The surface that the nanobody covers on thiamine-phosphate pyrophosphorylase from Lishizhenia consists of a long, largely polar loop and the flank of a neighboring helix, which carries both acidic and basic side chains. Every structure here, and every gain or loss of binding, comes from computation rather than measurement.

Target sequence (possibly one domain of the enzyme): MLILFTPEQDHPQEMEIVCALFEAGLERLHLRKPGANKEVYKAYLEALPSKYCNKVYLHQHHDLKAHFPEIKLHQRNQDLPNENFKAQTTGAHSIDEALEKLEHFEEVYLSPVFPSISKPGYESRETLSIAYLAAEKRSKIIALGGISSTTIEQAKSLGYQHFALLGTVWKAEDPLEIFRQLQMLV

Starting nanobody: QVKLEESGGGLVQAGRSLRLSCAASEHLSSDYNIGWFRQAPGKERESVAVISWGGDSTSYADSVKGRFTISRDNAKKTLYLQMNSLKPEDTAVYYCAAGSIYSRPPLSWGQGTQVTVSS

Folding the sequences together gives this model.
């Protein structure tokens, strides 16, 4: 499964790209605009064709689910939970944290799978190998961080089946082309 | 349910500093997040700063980044908000709140402390 996060800074063609990627087979969008007010998120959801709302995971302003009941929710590590609306997903930074969170969440984003190369000498990717886990557990853990056409095969060998995309798509000259290339590698 | 008590609010001139404290009635487990929220007149309550009780994750509203600092003292069961370079738009009731991300409980809220920034 390929998953997309919205860019933190608005992209001039963001909605057109999101819709094109959904038509190409994007299965999930994480609506994430850190620090943006509720009206920014509401306007985004209003602009999105309603047929895609059941594929959207909202990061902030979870009370918007009252107005958009088909959306799903993501619990950020740095946020309080919403009292009225349960989140389906969350993030983790270690396998032990991810396994603990899977007792309370449907799926967990494990990050960073491919951290910055600024860490000298040691490759941390192998510490986030989930290949030893049962298939049921692996199917609920999503690889996040550094996923690209050059890293996705390595992520598969680490046991991941689901991949979250951000910079690879939004920094590309042709987001639809790069998305289709990644689809062929999943 | 943990009880939370805010202190340190008051009237302050723009450009000055204020430090808010939030005392928790008990030690919070690592699955708890705790933070500061504020509500200005006629506006919805907004997040100001949040810190993972058991981890190193922090977040700040864009309007306060670089001016406000959240910190905690686990031995004293106390959360702090250092507010520097205060502006009139920071005028609000400030609330401390905590919740477990695992149990999806009712959040624990303090009663709030008024911060008024005069120009």
């Amino acid at each position: 499964m390929l998953i997309l996060f919205t860019p933190e800074q608005d992209h001039p063609q963001e909605m057109e790209i999101v819709c094109a990627l959904f038509e190409a087979g994007l299965e999930r969008l994480h609506l994430r605009k850190p620090g943006a007010n509720k009206e920014v998120y509401k306007a985004y959801l209003e602009a999105l064709p309603s047929k895609y709302c059941n594929k959207v995971y909202l990061h902030q302003h979870h009370d918007l689910k009252a107005h958009f009941p088909e959306i799903k929710l993501h619990q950020r590590n740095q946020d309080l939970p919403n009292e009225n609306f349960k989140a389906q997903t969350t993030g983790a930074h270690s396998i032990d944290e991810a396994l603990e969170k899977l007792e309370h969440f449907e799926e967990v984003y494990l990050s960073p799978v491919f951290p910055s190369i600024s860490k000298p000498g040691y490759e941390s990717r192998e510490t986030l190998s989930i290949a030893y886990l049962a298939a049921e557990k692996r199917s609920k853990i999503i690889a996040l961080g550094g996923i690209s056409s050059t890293t996705i095969e390595q992520a598969k060998s680490l046991g991941y089946q689901h991949f979250a995309l951000l910079g690879t798509v939004w920094k590309a000259e042709d987001p639809l082309e790069i998305f289709r290339q990644l689809q062929m590698l999943v | 349910q943990v009880k939370l008590e805010e202190s340190g609010g008051g009237l302050v001139q723009a450009g000055r500093s204020l430090r808010l404290s939030c005392a928790a009635s008990e030690h919070l487990s690592s699955d708890y997040n705790i933070g500061w929220f504020r509500q200005a007149p006629g506006k919805e309550r907004e997040s100001v700063a949040v810190i993972s009780w058991g981890g190193d994750s922090t977040s700040y509203a864009d309007s306060v980044k670089g001016r406000f600092t959240i910190s905690r003292d686990n031995a004293k069961k106390t959360l702090y908000l250092q507010m520097n370079s205060l502006k009139p738009e920071d005028t609000a009731v400030y609330y401390c709140a905590a919740g477990s991300i695992y149990s999806r409980p009712p959040l624990s809220w303090g009663q709030g402390t008024q911060v008024t920034v005069s120009s």

Residues are numbered sequentially along each chain, not by an antibody scheme. The loop includes target residues Q75 to K86, and the helix E97 to H104. Substitutions are always in the binder, and each mutant is compared with the parent sequence, the best design so far. At first this is the starting nanobody, which the calculation cannot place reliably on the target.

The first mutant combines N33S in CDR1 with G99R and P106I in CDR3, and predicted affinity decreases. It shortens a polar side chain and replaces two residues that strongly influence loop shape. Neither mutant nor parent has a dependable binding mode, so contacts cannot explain the difference.

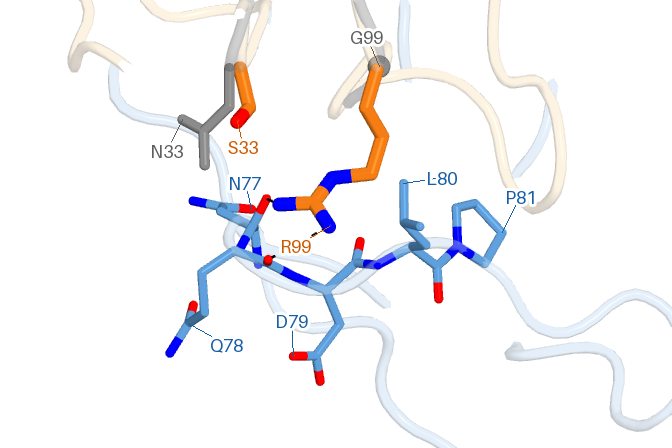
N33S and G99R near target N77 to P81, with the old binder laid onto the new pose; close-ups show old side chains in gray, new ones in orange and target residues in blue. Here and below, any dashes link polar atoms that lie close in one sampled model; a bond that most other predictions lack is treated as absent in the text.

With G99L, I101K and P106N, all in CDR3, predicted binding is reduced. The loop gains a positive charge and loses both a flexible glycine and a rigid proline, without finding a definite place on the target.

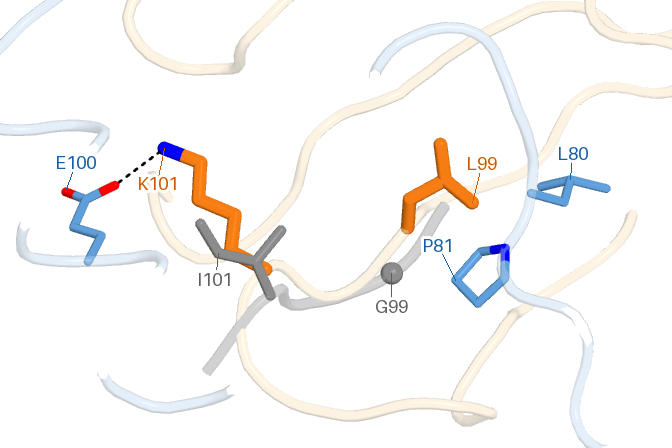
I101K and G99L with target L80, P81 and E100, the old binder superposed on the new pose.

The pair I101K and Y102P is disfavored by the calculation. Two adjacent hydrophobic side chains in CDR3 give way to a charge and a backbone constraint, and the orientation of the binder stays uncertain.

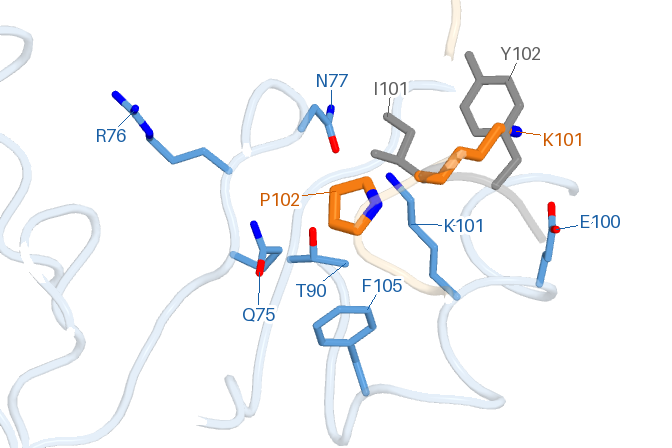
Y102P and I101K amid target Q75 to N77, T90, E100, K101 and F105, the old binder overlaid on the new pose.

N33H and G99H lower predicted affinity. Histidine rings in CDR1 and CDR3 offer both bulk and hydrogen-bonding groups, but no trustworthy interface forms around them.

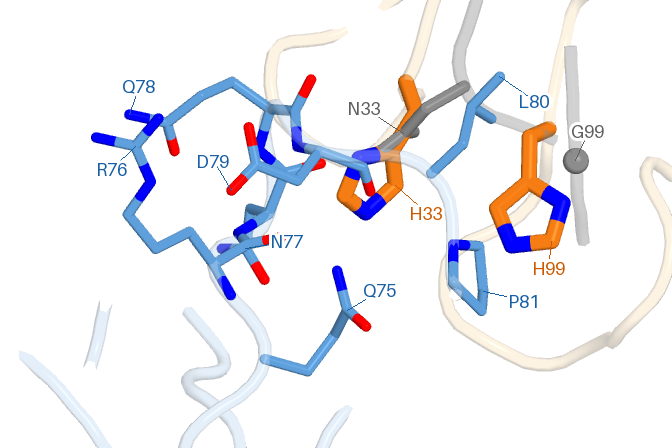
N33H and G99H beside target residues Q75 to P81.

For Y102P with R104H, predicted binding is again reduced. CDR3 loses its tyrosine and most of its positive charge, though the models are too uncertain to show whether either matters.

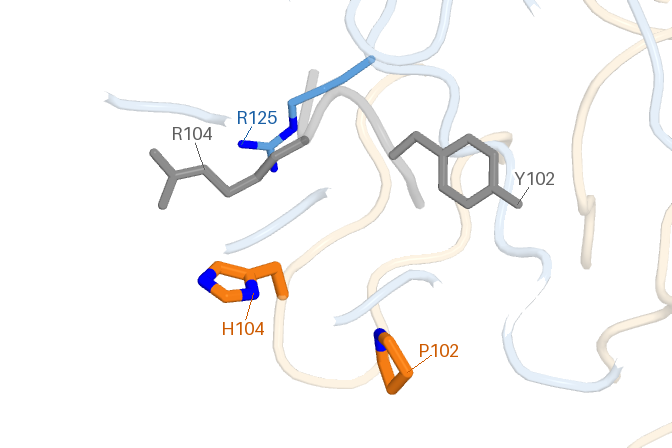
Y102P and R104H with target R125, the old binder superposed on the new pose.

The calculation disfavors S100F, Y102H and P106T. A large aromatic ring now lies earlier in CDR3 and the loop has one proline fewer, yet the placement remains unresolved.

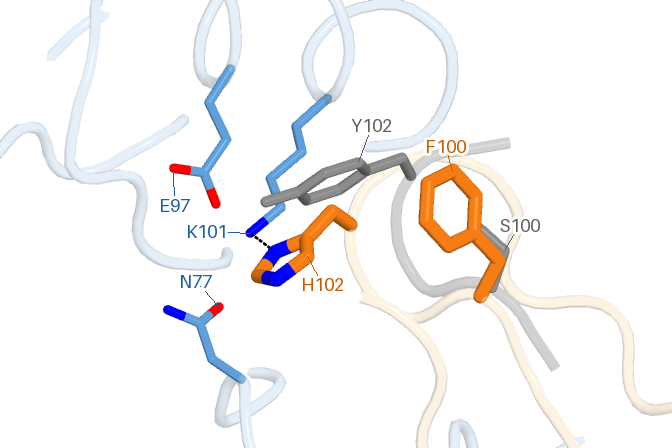
Y102H and S100F with target N77, E97 and K101, the old binder overlaid on the new pose.

When I34F in CDR1 accompanies S52R in CDR2, predicted affinity decreases. Position 34 usually points into a nanobody's core, where a larger residue could be awkward, but no reliable structure supports that inference.

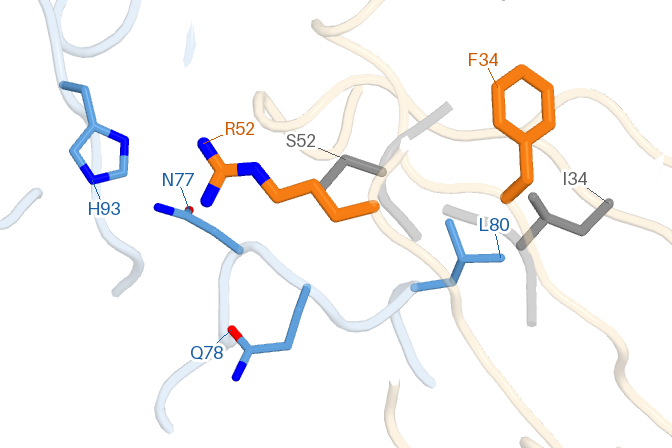
S52R and I34F near target N77, Q78, L80 and H93.

T58V with Y102G also reduces predicted binding. CDR2 loses a hydroxyl and CDR3 an entire side chain, and there are still no dependable contacts to interpret.

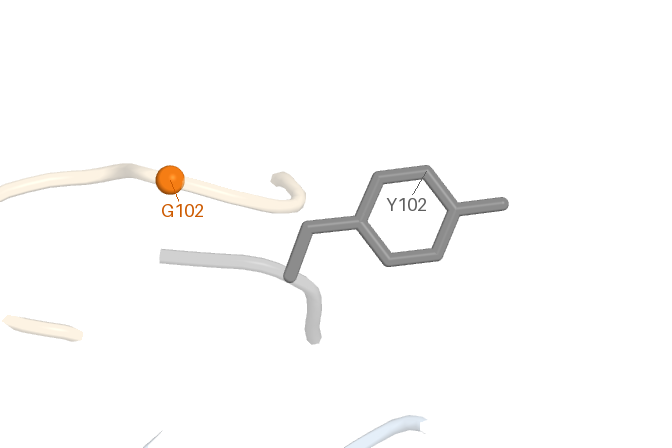
Y102G, with the old binder laid onto the new pose and no target residue close enough to draw.

The mutant carrying N33Q, Y102I and P106R is disfavored by the calculation. It has a longer amide in CDR1, and a branched hydrocarbon and an extra positive charge in CDR3, but no settled binding mode.

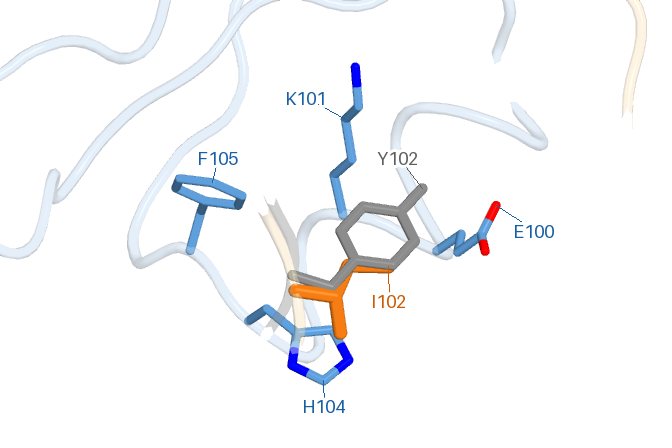
Y102I with target E100, K101, H104 and F105.

S57T and S59T decrease predicted affinity. Each adds only a methyl group to a CDR2 serine, and the uncertain models leave the decline unexplained.

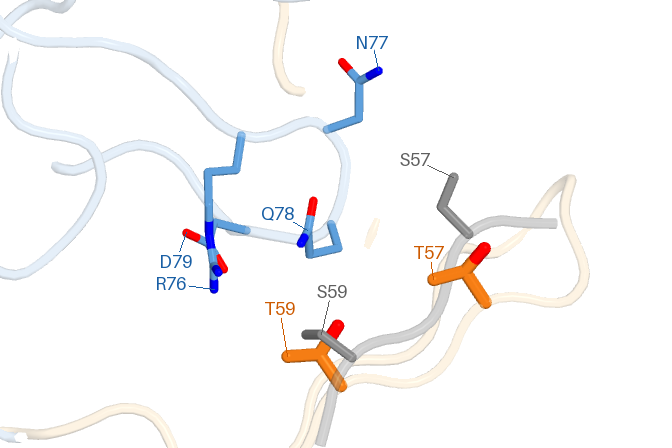
S59T and S57T alongside target R76 to D79.

With G99I and I101S, predicted binding is reduced. Isoleucine in effect moves two places back along CDR3, which does not resolve where the binder sits.

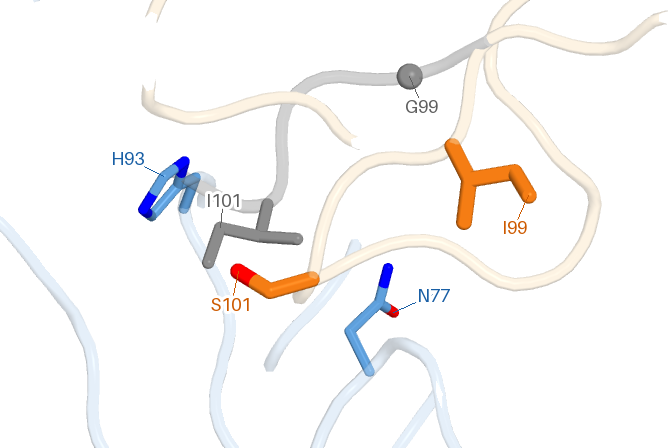
I101S and G99I with target N77 and H93, the old binder superposed on the new pose.

The calculation disfavors S59G with P106V. Both can loosen the backbone, in CDR2 and CDR3 respectively, but no credible complex emerges to show the consequence. The starting nanobody remains the parent sequence.

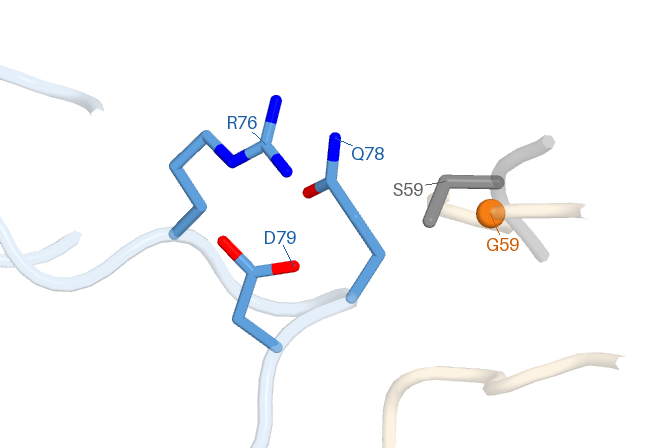
S59G near target R76, Q78 and D79.

S30K in CDR1 together with Y102R in CDR3 increases predicted affinity greatly, and the binder now takes up a defined position. R102 lies against target E97 and E100 and forms a salt bridge with E100, while K30 makes no persistent contact. A long, positively charged side chain suits this acidic side of the helix, and offers something that tyrosine, proline, histidine, glycine and isoleucine at 102 largely cannot. Arginine is thus the more visible contributor, although the two substitutions are not separated and lysine could add longer-range attraction. Both pass into the parent sequence.

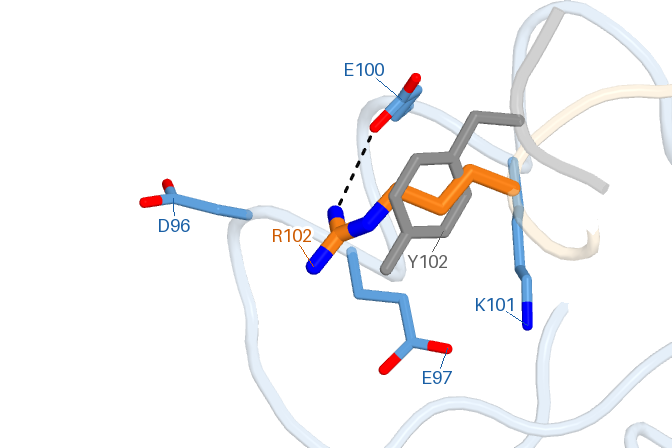
Y102R with target D96, E97, E100 and K101, the old binder overlaid on the new pose.

Predicted binding is improved by S103K and L107V in CDR3. Locally, both seem to give something up. S103 touches target H104, whereas K103 has no stable partner. V107 keeps the leucine's contacts with target L80, P81 and E83, but loses its backbone hydrogen bond to E83.

The binder also shifts. Its S59 meets target Q78, and its I101 reaches target P81 and H104. Meanwhile binder N33 leaves target L80, and binder D62 loses its contact and hydrogen bond with target N37. The gain may come from this reseating, since the substituted residues alone do not account for it. Both substitutions are kept.

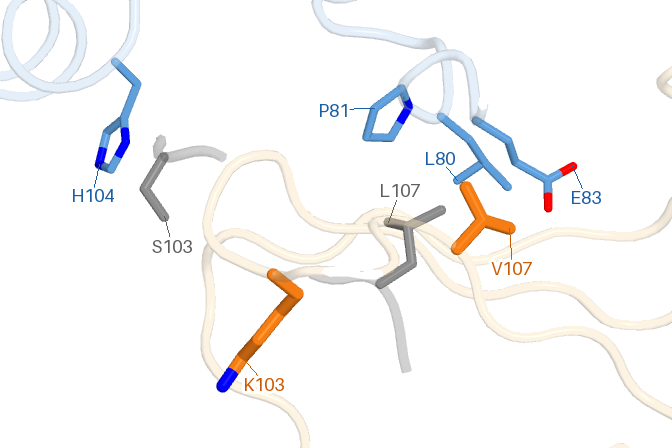
L107V and S103K with target L80, P81, E83 and H104.

The combination of D31T in CDR1, S57D in CDR2 and P106S in CDR3 brings a large increase in predicted affinity. D31 has no lasting contact, but T31 rests against target E100, where removing a negative charge plausibly relieves repulsion. S57 likewise lacks a steady partner, whereas D57 hydrogen-bonds to target N77 and H93 and fits against both and Q78. A carboxylate is a good acceptor for amide and imidazole donors. S106 only grazes target P81 and E83, giving up the proline's closer fit to P81.

The pose moves again. Binder S29 and the backbone of K30 now hydrogen-bond to target E100, and K30 lies along E97. Binder R104 is no longer near the like charge of target K86, while I101 loses target H104 and W109 loses a hydrogen bond to target E83. No substitution can take sole credit, and all three are carried forward.

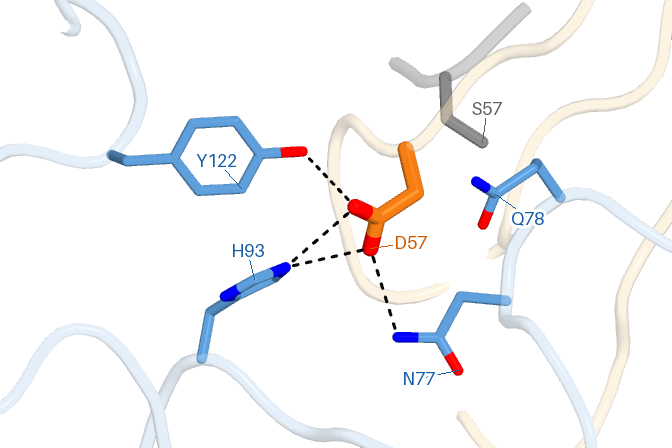
S57D with target N77, Q78, H93 and Y122.

D57S with R102H is strongly disfavored by the calculation. Serine at 57 loses the hydrogen bonds to target N77 and H93 and merely brushes Q78 and H93. In the parent, R102 has by now traded its salt bridge for contact with target H104 and a backbone hydrogen bond to target K86. H102 keeps that contact but not the bond, and a new contact between binder I101 and target K101 does not compensate. The result fits an important role for D57, though the change at 102 may share the cost. The parent sequence stands.

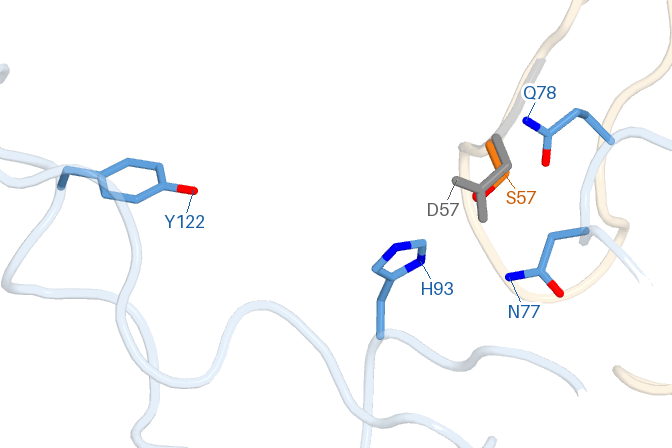
D57S with target N77, Q78, H93 and Y122.

The best design overall therefore carries S30K, D31T, S57D, Y102R, S103K, P106S and L107V. Its predicted binding is far better than that of the start, and its interface is modelled with confidence.

Final sequence: QVKLEESGGGLVQAGRSLRLSCAASEHLSKTYNIGWFRQAPGKERESVAVISWGGDDTSYADSVKGRFTISRDNAKKTLYLQMNSLKPEDTAVYYCAAGSIRKRPSVSWGQGTQVTVSS

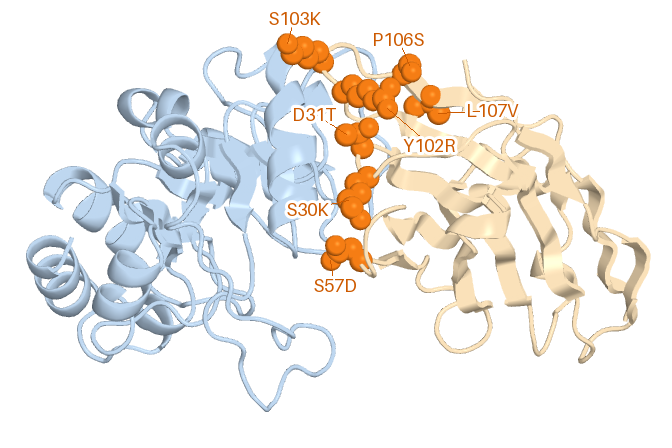
The whole final complex, with the target in pale blue, the binder in pale orange and side chains that differ from the start as orange spheres.

On this target, the predictions favor polar partners for the first part of the loop. Binder D57 supplies an acceptor for N77 and H93, while N33, S52 and S59 hydrogen-bond to the target backbone between R76 and D79. Farther along, they favor nonpolar cover, with framework F37 against target L80, and I101, P105 and V107 around target P81. In the final model, the CDR3 backbone also bonds to target K86 and E83.

At the helix, the favored arrangement is a neutral or basic CDR1, with S29, K30 and T31 gathered at target E100, and long side chains at 102 and 103 against target H104. The predictions argue against an acid facing E100, and against shortening D57 while replacing R102. Mutants altering N33, G99 or I101 are also disfavored, but that warning is weaker, because each carries several substitutions and none has a reliable pose.